The target is an integron gene cassette protein from Alteromonadaceae, or possibly one domain of it: MTERKLINELTNVCEAFKTQGNGFIWLTHQGHWRSPDVVAVFTTERQRNNALSDGWDEAFITQVTIALESIKSTPNSIRFDSEEACDKQSQGDWEKHLSKPLYH

The starting binder is a nanobody of 120 residues: QLQLVESGGGLVQPGGSLRLSCEASGFTFRLKQMAWYRQAPGKQRELVAFIFLETVILYADSVKGRFTISRDNAKNTVYLQMNSLRPEDTAIYYCAKLDVTPGHKLDAYWGKGTPVTVSS

Backbone model:
């Protein structure tokens, strides 16, 4: 029930942000629905860096935070990644990639 | 200094239209996400519409299809076109500049508000 509400809210945010066409293509979450770790994924590292320099991250964090408040949730973390980084660091395996610390 | 000045509110019959404006100053308007909120008497303030970079737009379900948010970066202005107005749209409408602080907390700077009354 509550996991389904989380998925619905994050899907709404994802679809809205995909309309900008800046390389953001999907998101995922991990952990408990009341304090999820959210990861936003871009096609390339260049697209990710450009979006973050334009304030895309602040807008995305705002909308995730608002959406999760509506279901009495709050994000534990919100991270920004790319298919390019996953390919280079984790051979395209997102399960493996998301199990790694992002600081490395 | 930060300043948000709303205008365009008033009294209108059900089914009518109003266009709200919010003129902003004291920050780099083009790069900032902006929103319209409303507060009816005795109720909590609620998000009505959100805009980022003219292309990322979200609406509350209650206004989707009737309200349109837009912005003019040359004039540092956010608009809310309200069509097919209903009595339940009666509220004070606030323009807001939204920021996220550490710990994913929302911080908002509010305008003074512009009252909208939808009544026969």
């Amino acid at each position: 029930m509550t996991e389904r509400k989380l998925i619905n809210e994050l899907t709404n945010v994802c679809e809205a942000f995909k309309t900008q066409g800046n390389g953001f293509i999907w998101l995922t979450h991990q952990g408990h629905w009341r304090s999820p770790d959210v990861v936003a994924v871009f096609t390339t590292e260049r697209q990710r860096n450009n979006a973050l320099s334009d304030g895309w991250d602040e807008a995305f964090i705002t909308q995730v935070t608002i959406a999760l408040e509506s279901i009495k949730s709050t994000p534990n973390s919100i991270r920004f990644d790319s298919e390019e980084a996953c390919d280079k660091q984790s051979q395209g395996d997102w399960e493996k990639h998301l199990s790694k610390p992002l600081y490395h | 200094q930060l300043q948000l000045v709303e205008s365009g509110g008033g009294l209108v019959q059900p089914g009518g239209s109003l266009r709200l404006s919010c003129e902003a100053s004291g920050f780099t308007f083009r790069l900032k996400q902006m929103a319209w909120y409303r507060q009816a008497p005795g109720k909590q303030r609620e998000l009505v519409a959100f805009i980022f970079l003219e292309t990322v737009i979200l609406y509350a379900d209650s206004v989707k299809g009737r309200f349109t948010i837009s912005r003019d970066n040359a004039k540092n202005t956010v608009y809310l076109q309200m069509n097919s107005l209903r009595p339940e749209d009666t509220a004070i409408y606030y323009c807001a500049k939204l920021d996220v602080t550490p710990g994913h907390k929302l911080d908002a700077y509010w305008g003074k508000g512009t009252p909208v009354t939808v009544s026969s």

The site is largely helical. Target residues Glu58, Ala59, Ile61, Thr62, Gln63 and Ile66 form its centre, flanked by Ala16, Phe17 and Gln20 and by a patch containing loop residue Pro75 and strand residue Ile78. All three of the nanobody's binding loops, CDR1, CDR2 and CDR3, reach it. Numbering runs sequentially along each chain and follows no antibody scheme.

Each mutant is compared with its parent, the best design up to that point. All structures and binding outcomes here are computational predictions, and none has been measured.

The first mutant changes glutamine 33 to valine in CDR1, a swap expected to hurt binding. In the parent, Gln33 rests against the target's Ala59 and Thr62 and hydrogen-bonds to the threonine. Valine is shorter and has no polar group for that bond, a plausible cost, although the mutant cannot be placed reliably on the target.

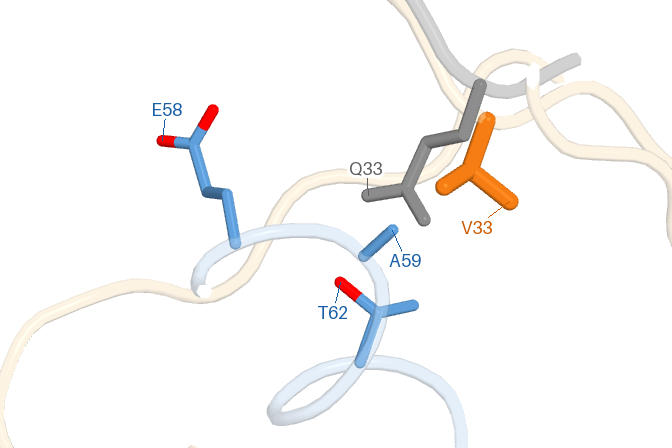
Glutamine 33 to valine beside target Glu58, Ala59 and Thr62, with the old side chain gray, the new one orange and target residues blue. Here and below, any dashes link polar atoms that lie close in one sampled model; the text counts only contacts that most of the models share.

Swapping valine 56 to leucine in CDR2 weakens the modelled interaction. Val56 fits against the target's Phe17 and Gln20. Leucine is also hydrophobic but longer and differently branched, so shape may be the difficulty; its own contacts are uncertain.

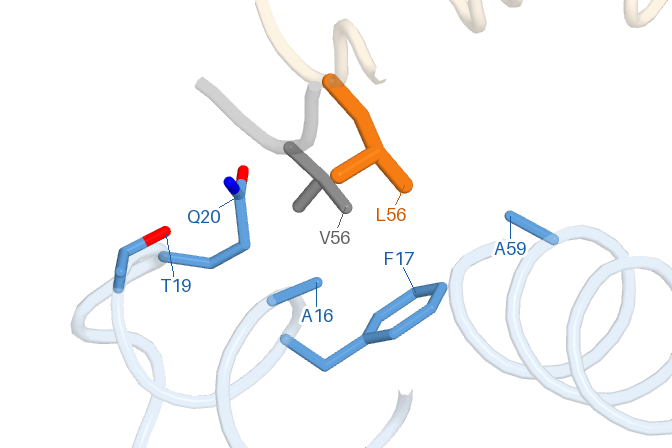
Valine 56 to leucine, with target Ala16, Phe17, Thr19, Gln20 and Ala59.

Leucine 53 to proline, also in CDR2, is predicted to diminish binding sharply. Leu53 only grazes the target's Gln20, which hardly explains so large a loss, and the mutant has no dependable bound structure. Proline restricts the backbone and lacks an amide hydrogen, so it may distort the loop.

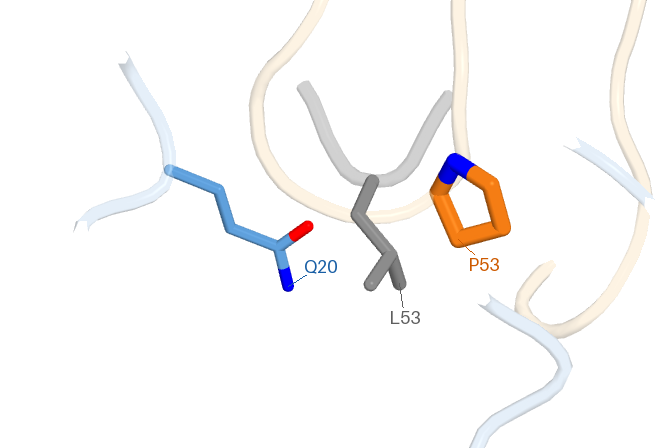
Leucine 53 to proline near target Gln20, with the mutant laid onto the parent's pose.

The modelled interaction also gets much weaker when CDR2 carries the swap of leucine 58 to asparagine. Leu58 lies against the target's Ala16 and Gln63. The mutant's placement is unresolved, but a polar amide probably substitutes poorly for the hydrocarbon surface that leucine offers.

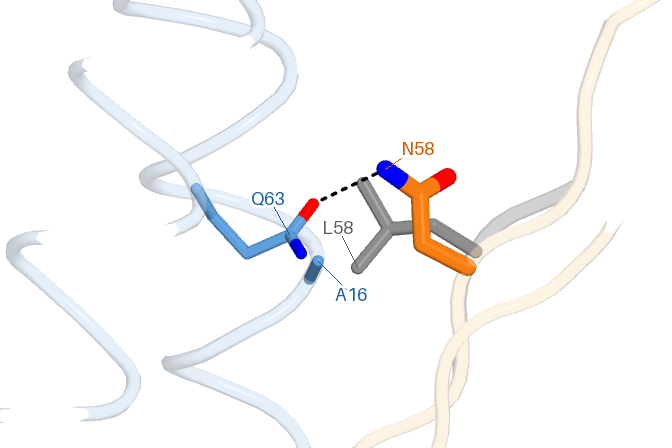
Leucine 58 to asparagine, alongside target Ala16 and Gln63.

Changing phenylalanine 50 to leucine in CDR2 is expected to hurt. The parent's ring leans on the target's Gln63, and leucine, being smaller and not flat, may fill that space less well. With no trustworthy model of the mutant complex, this remains an inference.

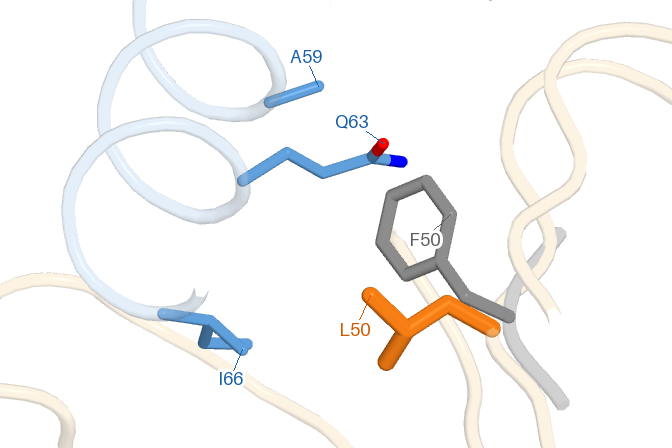
Phenylalanine 50 to leucine, with target Ala59, Gln63 and Ile66.

Back in CDR1, glutamine 33 to arginine is predicted to diminish binding greatly. A long, charged side chain may not fit where the neutral Gln33 meets the target's Ala59 and Thr62, even with the acidic Glu58 nearby. Where the arginine would settle is unclear.

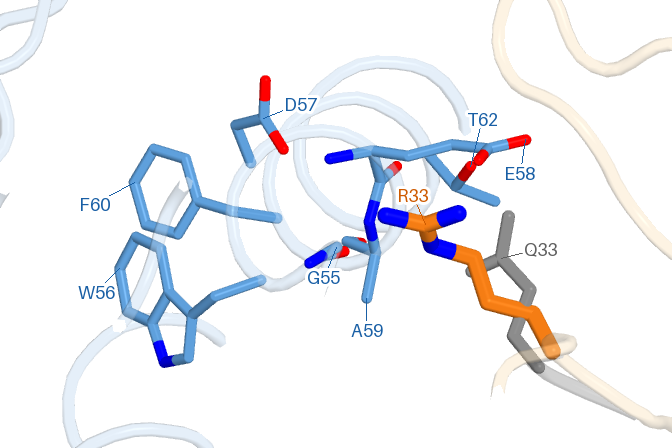
Glutamine 33 to arginine laid onto the parent's pose, with target Gly55 through Phe60 and Thr62.

Glutamine 33 to tyrosine likewise leaves the modelled interaction far weaker. Tyrosine can form hydrogen bonds, but its rigid ring probably crowds the helix and holds the hydroxyl too far out to replace the bond to the target's Thr62. No reliable binding geometry emerges to confirm this.

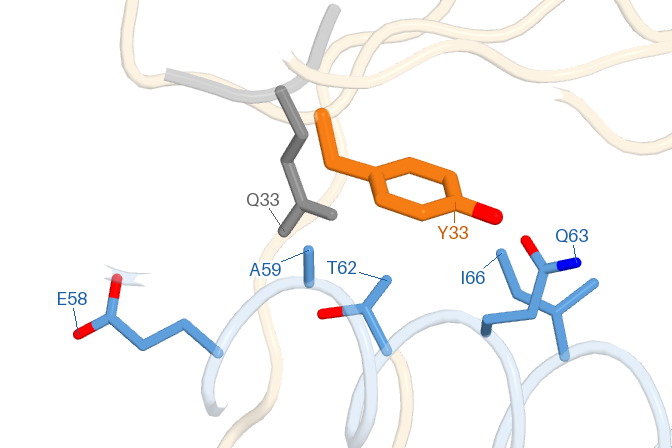
Glutamine 33 to tyrosine, with target Glu58, Ala59, Thr62, Gln63 and Ile66.

In CDR3, histidine 104 to phenylalanine is predicted to boost binding, and this mutant becomes the parent. His104 touches the target's Pro75 and Ile78; Phe104 keeps both and also reaches Ile61, Asn76 and Ser77. A larger, nonpolar ring plausibly suits a patch lined with isoleucine and proline. Elsewhere, the binder's Gln33 gains a hydrogen bond to the backbone of target Ala59, while its Leu106 loses contact with target Thr62.

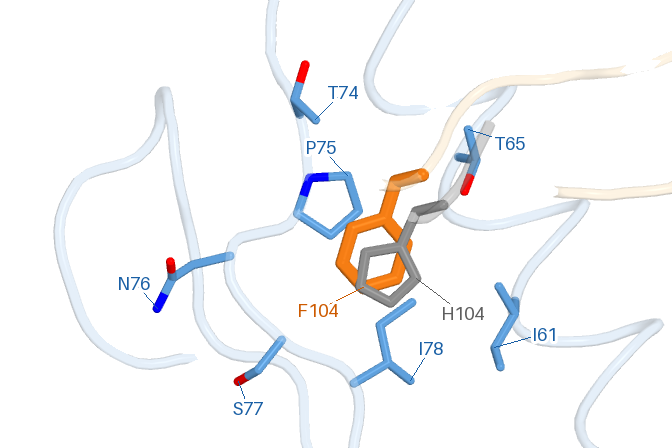
Histidine 104 to phenylalanine, among target Ile61, Thr65 and Thr74 through Ile78.

On this new parent, valine 100 to tryptophan in CDR3 is expected to hurt. Val100 sits against the target's Ile61 and Thr62, whereas tryptophan meets Glu58 and Ile61, and the bond from binder Gln33 to target Ala59 disappears. The indole seems too bulky to take valine's place beside Thr62.

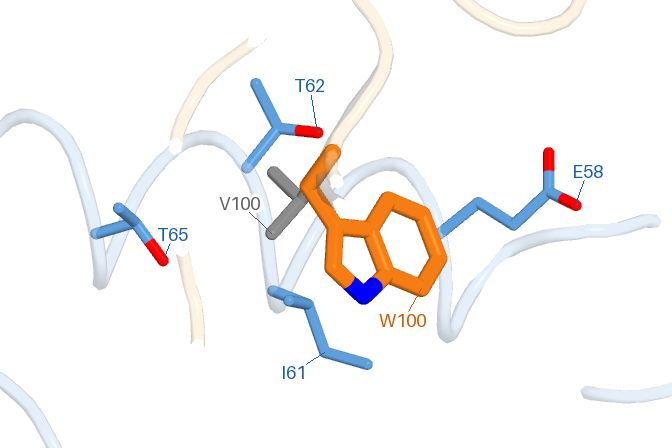
Valine 100 to tryptophan, with target Glu58, Ile61, Thr62 and Thr65.

Glycine 103 to arginine in CDR3 leaves predicted binding about the same and is not kept. Either residue merely brushes the target's Thr74, which suggests room for a side chain but little for it to do. Binder Val100 gains contact with target Thr65, while Val56 loses target Ala16 and Gln33 loses its bond to Ala59, with no evident net effect.

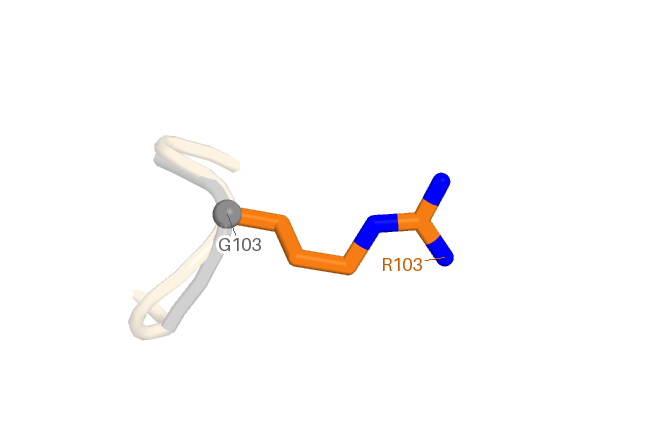
Glycine 103 to arginine, with no target residue close enough to draw.

The swap of lysine 105 to arginine is expected to make little difference, so the parent stands. Neither side chain at this CDR3 position engages the target consistently, and the positive charge is conserved. The bond between binder Gln33 and target Ala59 again drops out, suggesting that it contributes little.

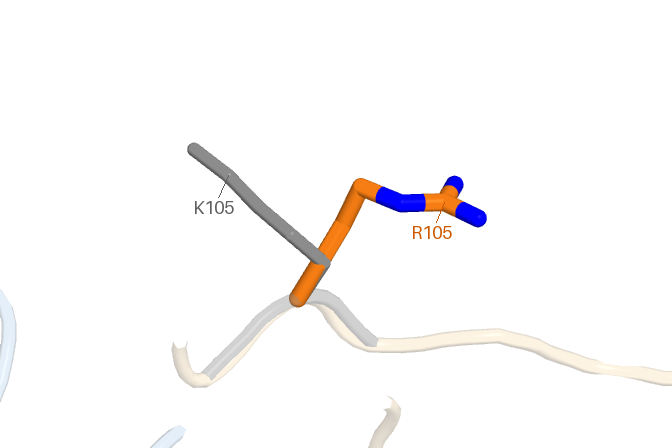
Lysine 105 to arginine, with no target residue in drawing range.

With leucine 58 to valine, the modelled interaction holds roughly steady, and the parent is retained. Valine keeps the contact with the target's Gln63 but gives up Ala16, and binder Gln33 loses its bond to Ala59. Set beside the asparagine mutant, this suggests that hydrophobic character matters more here than reach.

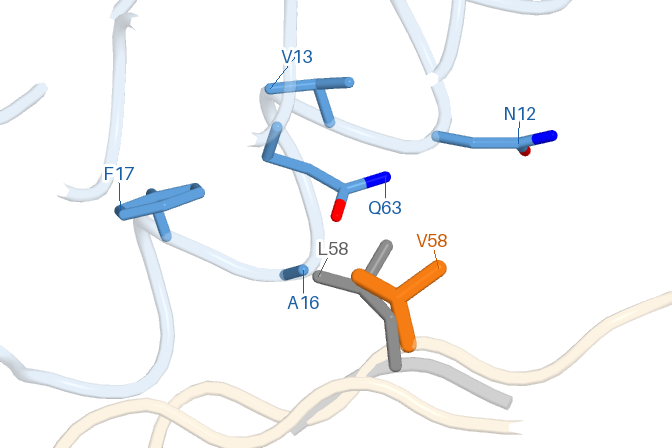
Leucine 58 to valine, with target Asn12, Val13, Ala16, Phe17 and Gln63.

Phenylalanine 52 to leucine in CDR2 is predicted neither to boost nor to diminish binding appreciably, and is not carried forward. Phe52 covers the target's Gly55, Trp56 and Ala59; leucine trades Trp56 for Glu58. Other binder residues adjust: Gln33 shifts from target Ala59 to Glu58, Val100 reaches Thr65, and Thr55 loses a backbone hydrogen bond to Thr19. The phenyl ring thus appears replaceable.

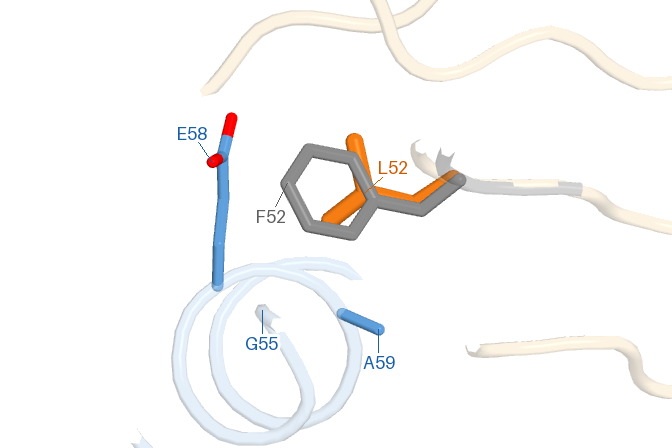
Phenylalanine 52 to leucine near target Gly55, Glu58 and Ala59, with the parent laid onto the mutant's pose.

Changing glutamine 33 to isoleucine makes the modelled interaction weaker. Isoleucine still touches the target's Ala59 and Thr62 but hydrogen-bonds to neither. Meanwhile, binder Phe50 gains target Ile66 and Phe52 loses Gly55. Since other mutants shed the Ala59 bond without apparent cost, the missing bond to Thr62 is the likelier cause.

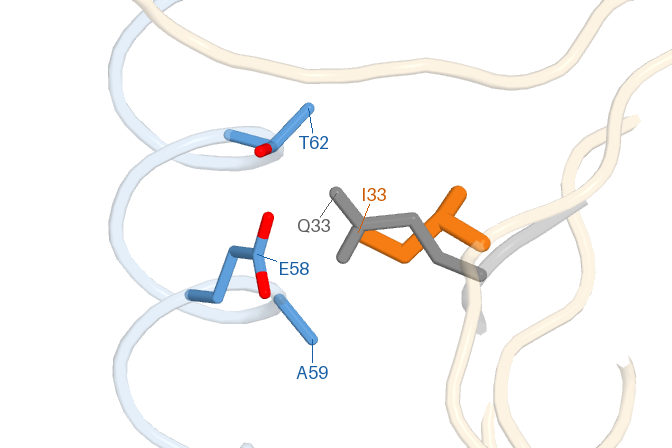
Glutamine 33 to isoleucine, beside target Glu58, Ala59 and Thr62.

Phenylalanine 50 to tyrosine has little effect on predicted binding, and the parent stays. Either ring lies against the target's Gln63, although binder Gln33 loses its hold on target Ala59 in the mutant. Given the leucine result, the position seems to favor an aromatic ring while gaining nothing from a hydroxyl.

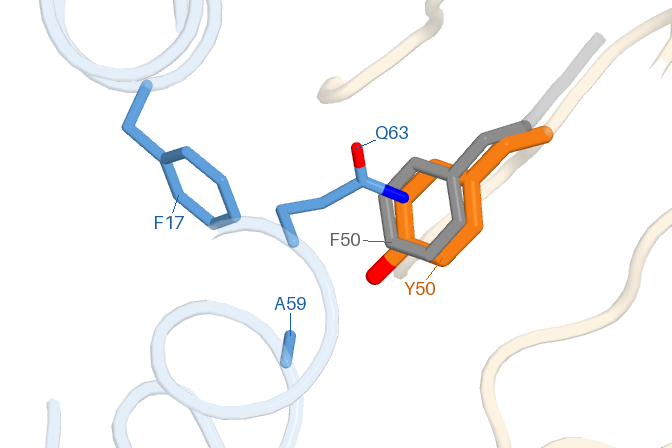
Phenylalanine 50 to tyrosine, with target Phe17, Ala59 and Gln63.

No real change in binding is expected from isoleucine 57 to valine in CDR2, which is not adopted. Both residues make only glancing contact with the target's Ala16, and the rest of the interface is undisturbed, so the extra carbon probably does little.

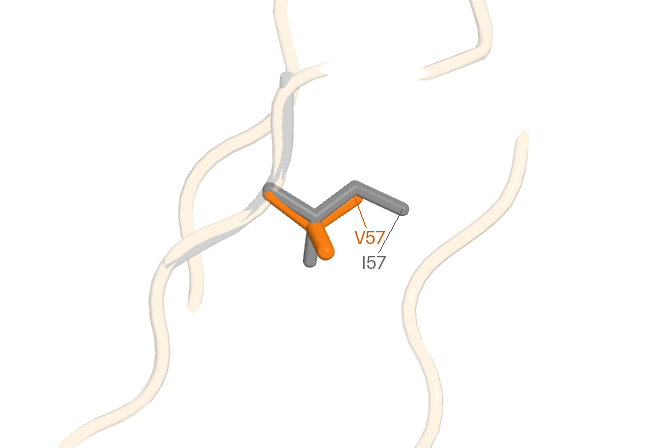
Isoleucine 57 to valine, with no target residue near enough to appear.

Phenylalanine 52 to histidine makes the modelled interaction much stronger, and this mutant, which also carries Phe104, becomes the parent. His52 contacts the target's Gly55, Glu58 and Ala59, just as leucine does, but also hydrogen-bonds to Glu58. That comparison points to the bond between imidazole and the acidic residue as a likely source of the gain. Accompanying shifts may contribute: binder Thr55 now rests on target Asp54 and hydrogen-bonds to its backbone, Phe50 moves from target Gln63 to Ala59, and Gln33 lets go of Ala59.

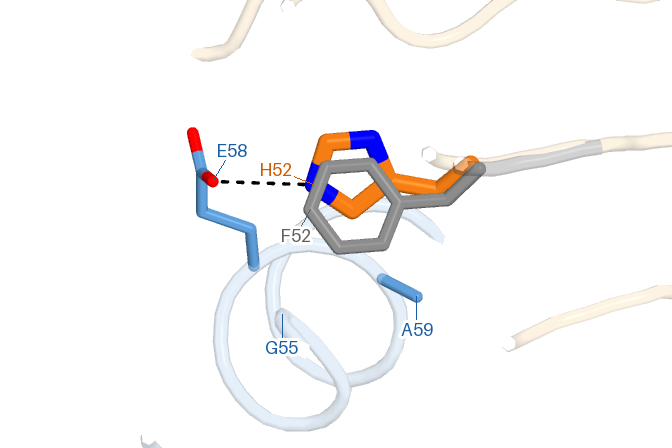
Phenylalanine 52 to histidine near target Gly55, Glu58 and Ala59, with the earlier binder laid onto the new pose.

Valine 100 to histidine is predicted to diminish binding. In the current parent, Val100 nestles among the target's Ile61, Thr62 and Thr65, and histidine loses Thr65. As with tryptophan, a flat ring seems to match this helical surface less well than a compact, branched side chain.

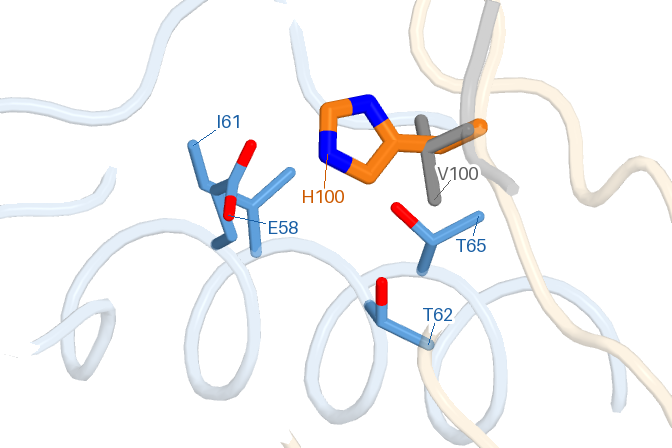
Valine 100 to histidine, with target Glu58, Ile61, Thr62 and Thr65.

Alanine 108 to valine in CDR3 leaves the modelled interaction essentially unchanged and is not kept. Neither residue makes lasting contact with the target, so the added methyl groups presumably have nothing there to engage.

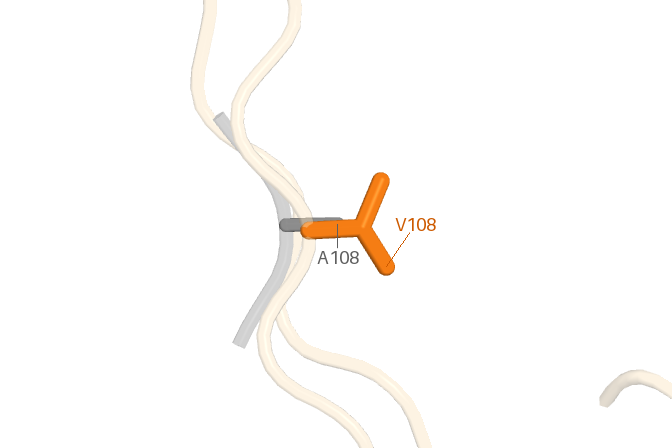
Alanine 108 to valine, with no target residue close enough to show.

The best design overall carries histidine 104 to phenylalanine and phenylalanine 52 to histidine, and is predicted to bind far better than the starting nanobody, through a confidently modelled interface: QLQLVESGGGLVQPGGSLRLSCEASGFTFRLKQMAWYRQAPGKQRELVAFIHLETVILYADSVKGRFTISRDNAKNTVYLQMNSLRPEDTAIYYCAKLDVTPGFKLDAYWGKGTPVTVSS

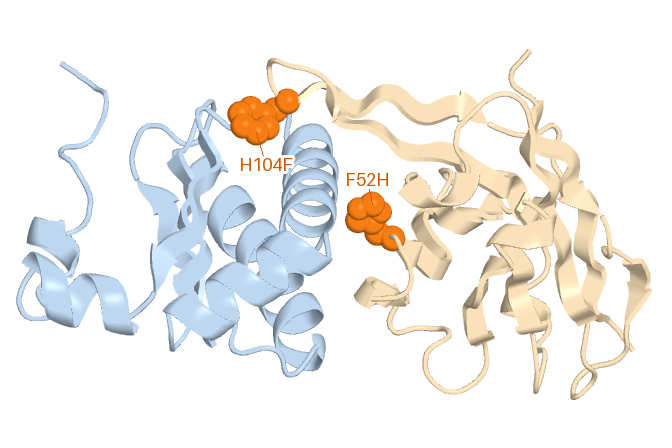
The whole final complex, with the target pale blue, the binder pale orange and the side chains that differ from the start as orange spheres.

The predictions favor a binder that combines well-placed hydrogen bonds to the target's central helix with hydrophobic packing around them. The polar anchors are binder Gln33, bonded to target Thr62, and binder His52, bonded to target Glu58. In CDR3, they favor a nonpolar aromatic ring at position 104, against target Ile61 and Pro75 through Ile78, and a small branched residue at 100, against Ile61, Thr62 and Thr65. In CDR2, they favor an aromatic residue at 50, valine over leucine at 56, and an aliphatic residue at 58. Binder Leu98 and Leu106 add contacts with target Thr62 and Ile66, respectively, but no mutant tests them.

The same predictions argue against replacing binder Gln33 with aliphatic, aromatic or positively charged residues, putting tryptophan or histidine at 100, or introducing proline at 53 or asparagine at 58. The swaps tried at the margins, at positions 57, 103, 105 and 108, offer no expected benefit. Side chains must suit their local surroundings: histidine is favored over phenylalanine beside the target's Glu58, and phenylalanine over histidine beside its Pro75 and Ile78.